User: The target is ribonuclease HII from Clostridia, and the binder is a nanobody, with each chain numbered sequentially.

Target: MDNLIKDMRENLNSYSFKVVSDLVKELEVNRDNKAQIKELADLLKEDKRKNVSSLGNRLEKNLNNLIKEEERVKNMYLFDKSFGDYKYVAGVDEVGRGPLAGPIVSAAVILDSSDLDDIILYINDSKKLSEHKREELSEIIKEKALSYSISMCDSKEIDEKGIGYCNNEVFIKACEGLSIKPDLVLSDGYLIKNFNGENKHVIKGDTKSACIACASIIAKVYRDNIMKEYNKKYPQYDFEKNVGYGTKTHVDALKEVGPTEIHRMSFLKNIL

Starting nanobody: EVQLVESGGGLVQAGGSLRLSCVASGIDISDHPMAWYRQPPGNERDWVATIIYSTPDYADSVKGRFTVSRDNAKNTLYLQMNSLEPEDTATYYCWDYESNIWGQGTLVTVSS

Predicted structure:
């Protein structure tokens, strides 16, 4: 990066637009190179050629978008700290409450919030992320979190005990599975009932709370992988894409072949 | 108290149109996977359509004629029914996947 900036300072006027454009296209704007990107953008913007100065404006826009995203995620970390002077705040979220098939899954996450310069960038509501981005973030979260835990209840338990009971149970089990005892637990949407510890619920917590957003991402990736594995065993239902919801392919398969061992029979009784 | 209430049913001639509404109270159905089912007189419930976030899917019998949509600000799911046929005569129900709650239904009658 520094060699590129030095080369551009010395030789930019001798380069064609295509050479400059090709070099700029290969750049990734990230947290590690913001100062260098700023310097390069300022240099390109000063070029007398309008197409070169437009490349500088584009780099500056990408840098400003990164800075805005950093601020958004820093605010999510600050949200977790806003509840009081707690050392360990855990976020917990579930996925798979509504599907006709498969488990309900929960994750709990404790983040290191002591250094707001070391945040997990791009965390967001898991449903707003592409599959590839969710998988990347899930691995980063597992690496950087102080602790995380995943729990689930299968379709048999859901039929026996009910979805509301299982949702609460997977919240509790995810929190109990943490290697660090949290001082506060933040749950998405639903307050955890009969929890042994201090807890609060956050409406739309996966968009407000960093630890809940991280829990949402981990739980979503975990459950989606479970449904991909079931798709190999039961390819007729298209679980890889619908993740257990009643799409046309899923409904057609239910009519033609019937339910599988992973179907929630209590959910199906009024449909079939 | 969580409740889904369908409305907009009625009598319509073949080829006509109706728009059904499903209004939620006591629960926020924003971004919930939702479905429409129908029960023809003397028959079992049939799946009509599902919407997952913003992506709808339809039964073959209604595809191209029916459209599912939602208005999250009004906490409402819609079913726009065009080119109605006598076989579309049924009680129409909305269903919320997350809460596993059905509405009470709204009757649609299509005369020939």
């Amino acid at each position: 990066m520094d060699n590129l900036i030095k080369d551009m300072r010395e030789n930019l006027n001798s380069y064609s637009f295509k050479v400059v454009s090709d070099l700029v296209k290969e750049l990734e704007v990230n947290r590690d190179n913001k100062a260098q990107i700023k310097e390069l953008a300022d240099l390109l913007k000063e070029d007398k050629r309008k197409n070169v100065s437009s490349l500088g404006n584009r780099l500056e826009k990408n840098l400003n978008n990164l800075i805005k995203e950093e601020e958004r995620v820093k605010n999510m970390y600050l949200f977790d700290k806003s509840f009081g002077d707690y050392k360990y705040v855990a976020g917990v979220d579930e996925v798979g409450r509504g599907p006709l098939a498969g488990p309900i899954v929960s994750a709990a996450v404790i983040l290191d919030s002591s250094d707001l310069d070391d945040i997990i960038l791009y965390i967001n509501d898991s449903k707003k992320l592409s599959e590839h981005k969710r998988e990347e973030l899930s691995e980063i979260i597992k690496e950087k979190a102080l602790s995380y835990s995943i729990s689930m209840c299968d379709s048999k338990e859901i039929d026996e005990k009910g979805i509301g009971y299982c949702n609460n149970e997977v919240f509790i089990k995810a929190c109990e599975g943490l290697s660090i005892k949290p001082d506060l637990v933040l749950s998405d949407g639903y307050l955890i009932k009969n929890f042994n510890g201090e807890n609060k619920h956050v409406i739309k917590g996966d968009t407000k709370s960093a630890c809940i957003a991280c829990a949402s991402i981990i739980a979503k990736v975990y459950r989606d992988n479970i449904m991909k594995e079931y798709n190999k065993k039961y390819p007729q239902y298209d679980f890889e894409k619908n993740v257990g919801y009643g799409t046309k392919t899923h409904v057609d398969a239910l009519k033609e072949v019937g339910p599988t061992e992973i179907h929630r029979m209590s959910f199906l009784k009024n449909i079939l | 108290e969580v409740q889904l209430v369908e409305s907009g049913g009625g009598l319509v001639q073949a080829g006509g149109s109706l728009r059904l509404s499903c209004v939620a109270s006591g629960i926020d159905i924003s971004d919930h996977p939702m479905a429409w089912y129908r029960q023809p007189p003397g028959n079992e419930r049939d799946w009509v359509a599902t919407i997952i976030y913003s992506t709808p899917d339809y039964a073959d019998s209604v595809k191209g004629r029916f459209t599912v949509s939602r208005d999250n600000a009004k906490n409402t799911l819609y079913l726009q029914m065009n080119s109605l046929e006598p076989e579309d005569t049924a009680t129409y129900y909305c269903w919320d996947y997350e809460s596993n709650i059905w509405g009470q239904g709204t009757l649609v009658t299509v005369s020939s």

Reply: Every structure and outcome here is a computed prediction, not a laboratory measurement.

User: Suppose the binder's CDR3 gets E98Y. What happens to binding?

Reply: Predicted binding falls sharply. The binder's Glu98 makes a backbone hydrogen bond to the target's Arg97 but sits near the like-charged target residue Glu94. Tyr98 keeps the bond, removes the repulsion and packs against the target's Arg97 and Tyr190. That all sounds favorable, so the contacts don't explain the loss.

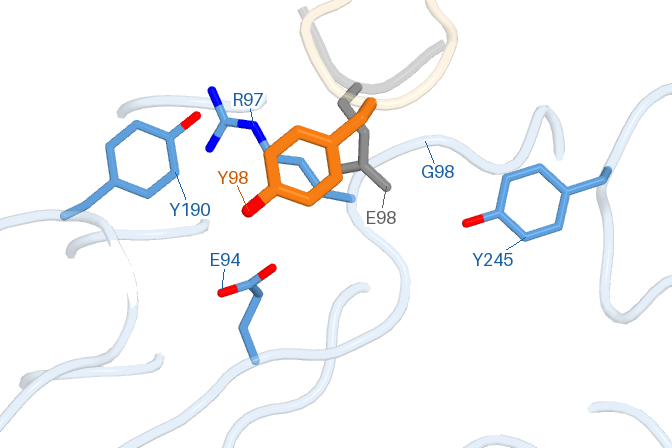
E98Y beside target Glu94, Arg97 and Tyr190, with the old side chain gray, the new one orange and target residues blue. These views use one predicted model apiece and draw its polar contacts as dashes; only those that persist from model to model count as bonds in the text.

User: Would D28E/T50I/Y53W likely compromise the binder's hold on the target?

Reply: Yes, the modelled hold weakens. In CDR1, the longer Glu28 forms a salt bridge with the target's Lys204, which Asp28 only grazes. In CDR2, Ile50 still rests on the target's Gly246 but lacks the hydroxyl of Thr50 and loses the hydrogen bond to that backbone. Trp53 lies against the target's Lys127, as Tyr53 does. The new salt bridge isn't enough, and no single mutation can be blamed.

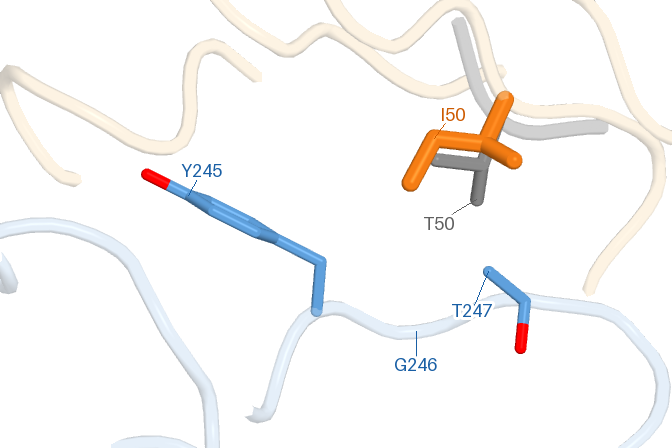
T50I with target Tyr245, Gly246 and Thr247.

User: Should I expect P33D to leave binding intact, or change it?

Reply: Expect a large change for the worse. Pro33, in the binder's CDR1, packs against Tyr245 in a target loop, and with Asp33 the prediction no longer settles on a binding position. A charged carboxylate is probably a poor substitute for a compact, nonpolar ring against that aromatic side chain.

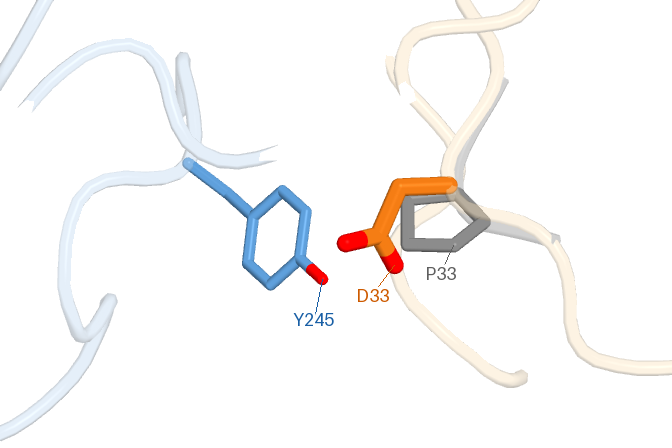
P33D near target Tyr245, with the variant overlaid on the earlier design's pose.

User: Would the E98M variant be a stronger or a weaker candidate?

Reply: Weaker, the prediction suggests. The binder's Met98 escapes the repulsion from the target's Glu94 and packs on the target's Arg97, but the backbone hydrogen bond to Arg97 disappears. Tyrosine keeps that bond and fares worse still, so the bond cannot explain both results. Simply removing this charge does not seem to help.

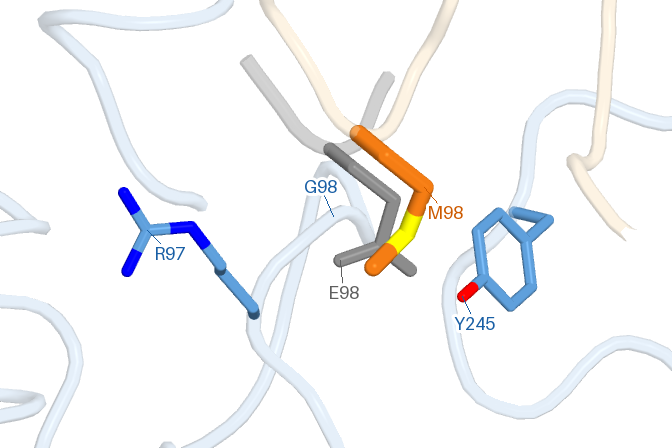
E98M with target Arg97, Gly98 and Tyr245.

User: Does the I52L variant lose or gain affinity relative to the incumbent, which is still the starting design?

Reply: It gains predicted affinity and becomes the incumbent. Both Ile52 and Leu52, in the binder's CDR2, pack against the target's Tyr245, so the contacts show no obvious cause. Leucine is the same size but branches farther from the backbone, which may let it sit more comfortably against the ring.

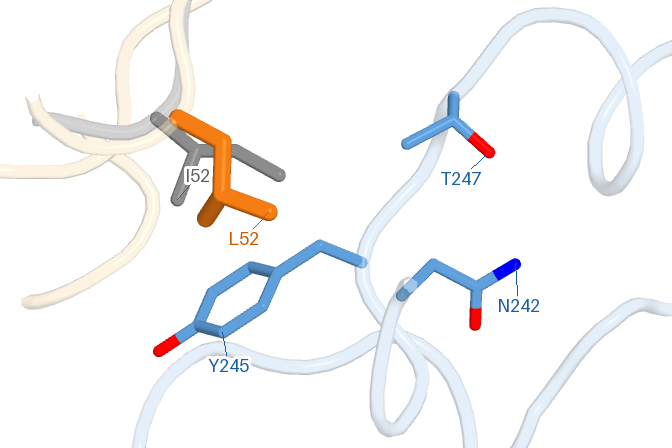
I52L with target Asn242, Tyr245 and Thr247.

User: Is the T50I/Y53W/Y97R variant an improvement over the incumbent?

Reply: No, it is predicted to be a long step backward, with no reliable binding position. In the incumbent, Thr50 hydrogen-bonds to the backbone of the target's Gly246, and Tyr53 leans on the target's Lys127. Tyr97, in CDR3, packs against the target's Gly98, Leu100 and Tyr245 and also bonds to the Gly246 backbone. T50I and Y53W dock in the earlier variant with D28E, so suspicion falls on putting a charged arginine in that largely nonpolar niche, though Y97R isn't isolated here.

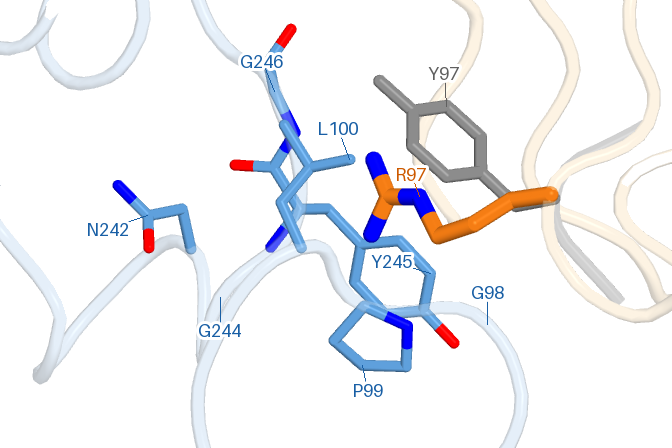
Y97R among target Gly98, Leu100, Tyr245 and Gly246, with the variant overlaid on the earlier design's pose.

User: What happens to binding with Y53R?

Reply: Computed binding stays about the same, and the incumbent keeps Tyr53. The binder's Arg53 packs against the target's Lys127 just as tyrosine does, despite the shared positive charge. The contact may rely mostly on the lysine's hydrocarbon stretch, which either a ring or a long chain can cover.

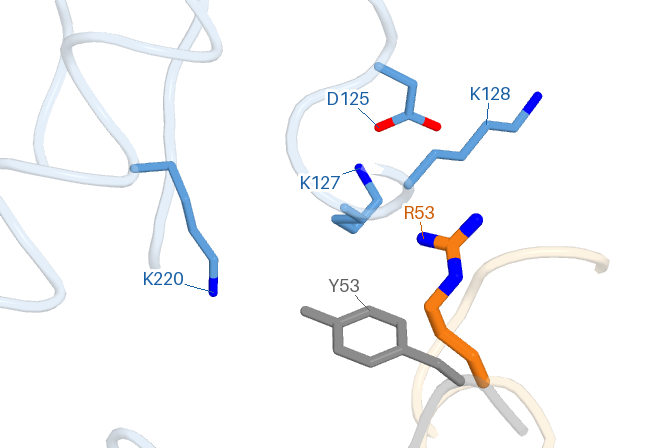
Y53R with target Asp125, Lys127, Lys128 and Lys220.

User: Would T50I on its own compromise the hold?

Reply: Unlikely; the predicted hold tightens, and T50I joins I52L in the incumbent. The binder gives up the hydrogen bond from Thr50 to the backbone of the target's Gly246, but Ile50 packs against both Gly246 and its neighbor Thr247. Elsewhere, the binder's Asp31 gains contact with the target's Lys127, while the binder's Asp46 loses a salt bridge to the target's Lys255. Broader nonpolar coverage of the loop may outweigh the lost polar contacts. A mutation that appears in losing combinations can still help alone.

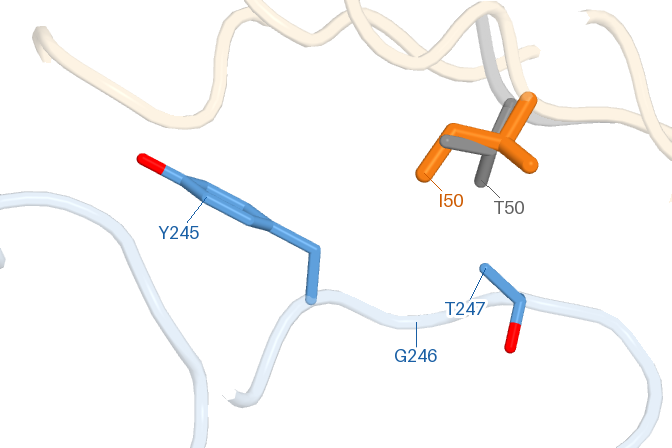
T50I beside target Tyr245, Gly246 and Thr247.

User: Should I expect P33Y to leave binding intact, or change it?

Reply: The prediction changes greatly, for the worse. The binder's Pro33 rests on the target's Tyr245, whereas the Tyr33 variant cannot be placed on the target with confidence. With both a small charged residue and a large aromatic one faring badly, the site probably depends on proline's particular shape or its restraint of the backbone.

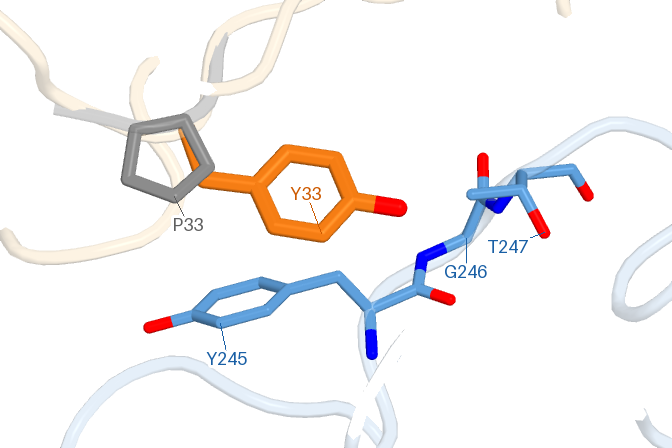
P33Y near target Tyr245, Gly246 and Thr247, with the variant overlaid on the earlier design's pose.

User: Would S30H/L52I/W95Q make a stronger or a weaker candidate?

Reply: A much weaker one in the prediction, with no dependable docking. The binder's Ser30, in CDR1, has no consistent target contact. Leu52 packs on the target's Asn242 and Tyr245 in this incumbent, and Trp95, in CDR3, on the target's Ile271. The starting design docks with Ile52, so that reversal seems an incomplete explanation. Replacing a broad hydrophobic ring with polar glutamine may be costly, but the effects can't be separated.

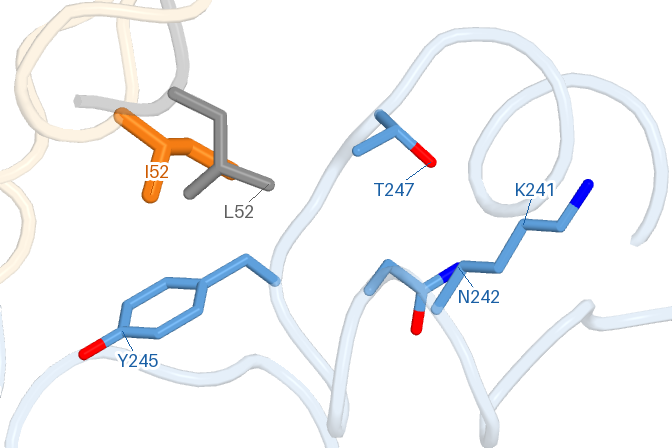
L52I with target Lys241, Asn242, Tyr245 and Thr247.

User: Does L52P/Y58I/N100E lose or gain affinity against the incumbent?

Reply: It loses a great deal of predicted affinity, and its placement becomes uncertain. The binder's Tyr58, in CDR2, only brushes the target's Lys248, and its Asn100, in CDR3, only brushes the target's Asn270. Leu52 has the more substantial role, against the target's Asn242 and Tyr245. Proline could remove that packing and distort CDR2, although the other mutations may contribute.

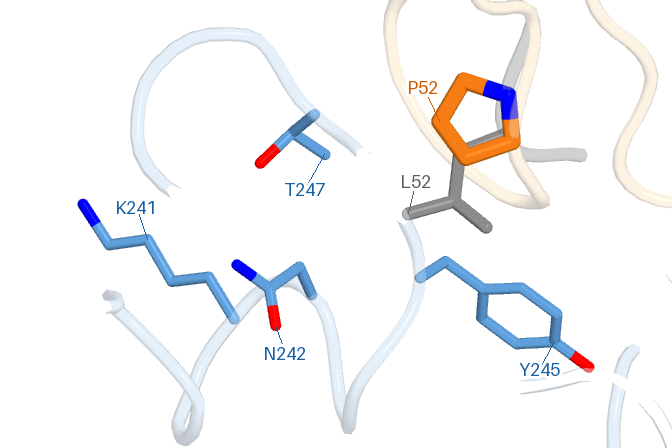
L52P near target Asn242, Tyr245 and Thr247, with the variant overlaid on the earlier design's pose.

User: Is Y53W/S54D/N100Q an improvement over the incumbent?

Reply: Yes, it is a predicted improvement, and all three mutations are carried forward. The binder's larger Trp53 keeps the contact with the target's Lys127 and also reaches its Tyr245. Asp54, like the serine it replaces, has no lasting target contact. Gln100 packs on Phe267 in a target helix, where the shorter Asn100 only skims the target's Asn270. The binder's Glu98 also no longer sits close to the target's Glu94. The added packing plausibly helps, but the credit belongs to the set.

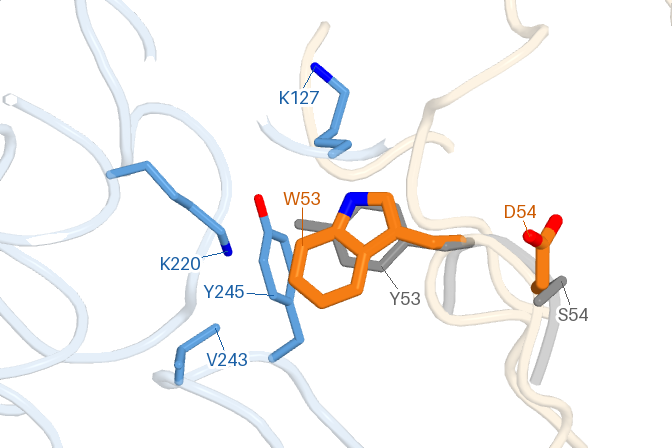
Y53W and S54D with target Lys127, Lys220, Val243 and Tyr245.

User: What happens to binding if I introduce D31N/L52K/E98H?

Reply: Predicted binding drops steeply, leaving no trustworthy arrangement of the complex. The binder's Asp31 packs on the target's Lys127 but lies near the target's Asp125, so neutral asparagine looks reasonable. However, lysine brings a charge to where Leu52 covers the target's Asn242 and Tyr245, and histidine replaces a Glu98 that now hydrogen-bonds to Tyr245. Disturbing two partners of that tyrosine may be the trouble, though neither change is isolated.

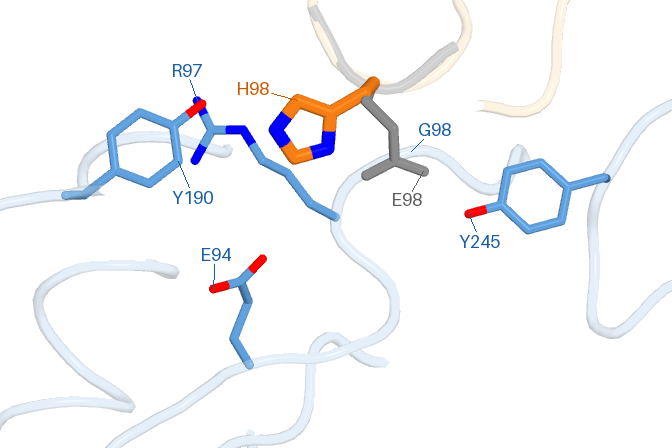
E98H near target Glu94, Arg97 and Tyr245, with the variant overlaid on the earlier design's pose.

User: Would P33G/L52V/D57N compromise the hold?

Reply: Very likely; the modelled hold is far weaker, and no convincing binding position emerges. Glycine removes the binder's Pro33 ring from the target's Tyr245 and loosens the backbone, while valine has less reach than Leu52 toward the target's Asn242 and Tyr245. Asp57, in CDR2, packs on the target's Lys248 and hydrogen-bonds to its backbone. Asparagine could keep such a bond but lacks the complementary charge. Any or all of these changes could be responsible.

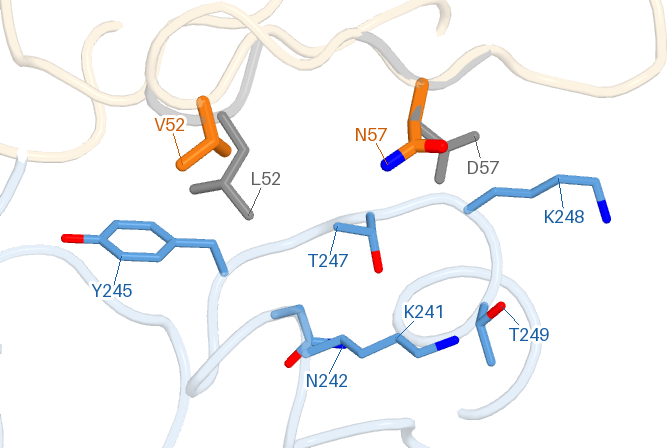
L52V and D57N near target Asn242, Tyr245 and Lys248, with the variant overlaid on the earlier design's pose.

User: Should I expect Y97L to leave binding intact, or change it?

Reply: Expect it to become much worse. The binder's Leu97 still touches the target's Gly98 and Tyr245, but loses tyrosine's packing on the target's Leu100 and its hydrogen bond to the Gly246 backbone. The binder's Glu98 also loses its bond to Tyr245 and returns close to the target's Glu94, and framework Trp102 loses its bond to the backbone of the target's Asn270. Hydrophobicity alone seems insufficient: tyrosine's reach and hydroxyl may steady this whole part of the interface.

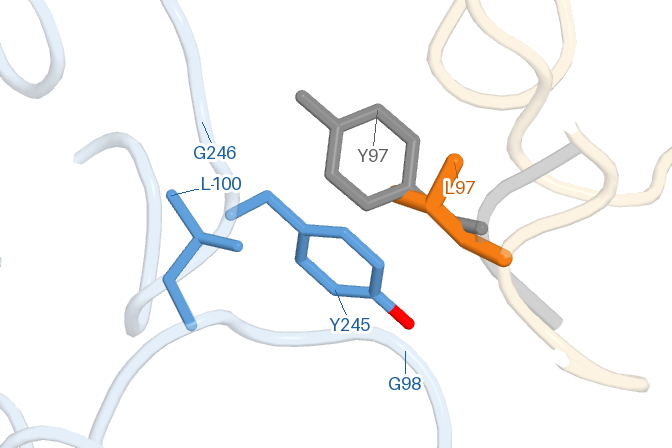
Y97L with target Gly98, Leu100, Tyr245 and Gly246.

User: Which design is best overall?

Reply: The one carrying T50I/I52L/Y53W/S54D/N100Q, which has a confidently modelled interface and is predicted to bind far better than the starting nanobody.

Final sequence: EVQLVESGGGLVQAGGSLRLSCVASGIDISDHPMAWYRQPPGNERDWVAIILWDTPDYADSVKGRFTVSRDNAKNTLYLQMNSLEPEDTATYYCWDYESQIWGQGTLVTVSS

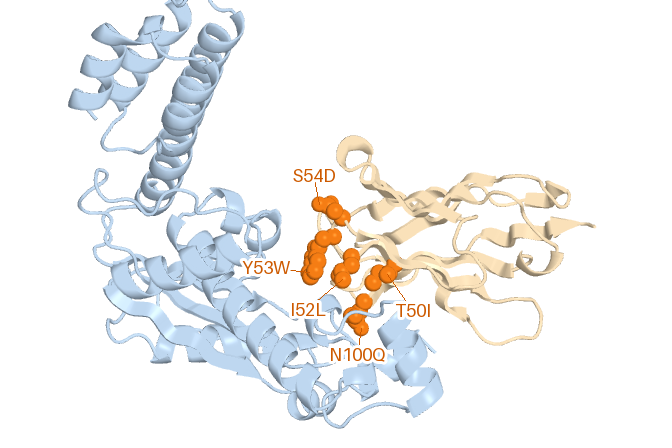
The whole final complex, with the target pale blue, the binder pale orange and the side chains that differ from the start as orange spheres.

User: What does this target want from a binder?

Reply: The predictions favor close, mostly nonpolar packing around the target's loop from Tyr245 to Thr247. That means compact proline at binder position 33, isoleucine at 50, leucine at 52, and tyrosine at 97 to supply both packing and a backbone hydrogen bond. Position 53 is more tolerant, with tryptophan spanning the target's Lys127 and Tyr245.

Around that core, the binder's Asp57 and Asp60 meet the target's Lys248, and its Asp28 pairs with the target's Lys204. The binder's Trp47 covers the target's Thr247, Lys248 and Val251, its Trp95 and Trp102 rest on the target's Ile271, and its Gln100 reaches the target's Phe267. These appear in the model but aren't tested individually.

The predictions argue against replacing the binder's Pro33 or Tyr97, or trading Glu98 for a bulky neutral residue just to relieve a repulsion. Charged, shorter or backbone-constraining residues at 52 also look risky, though that evidence comes only from combined mutations.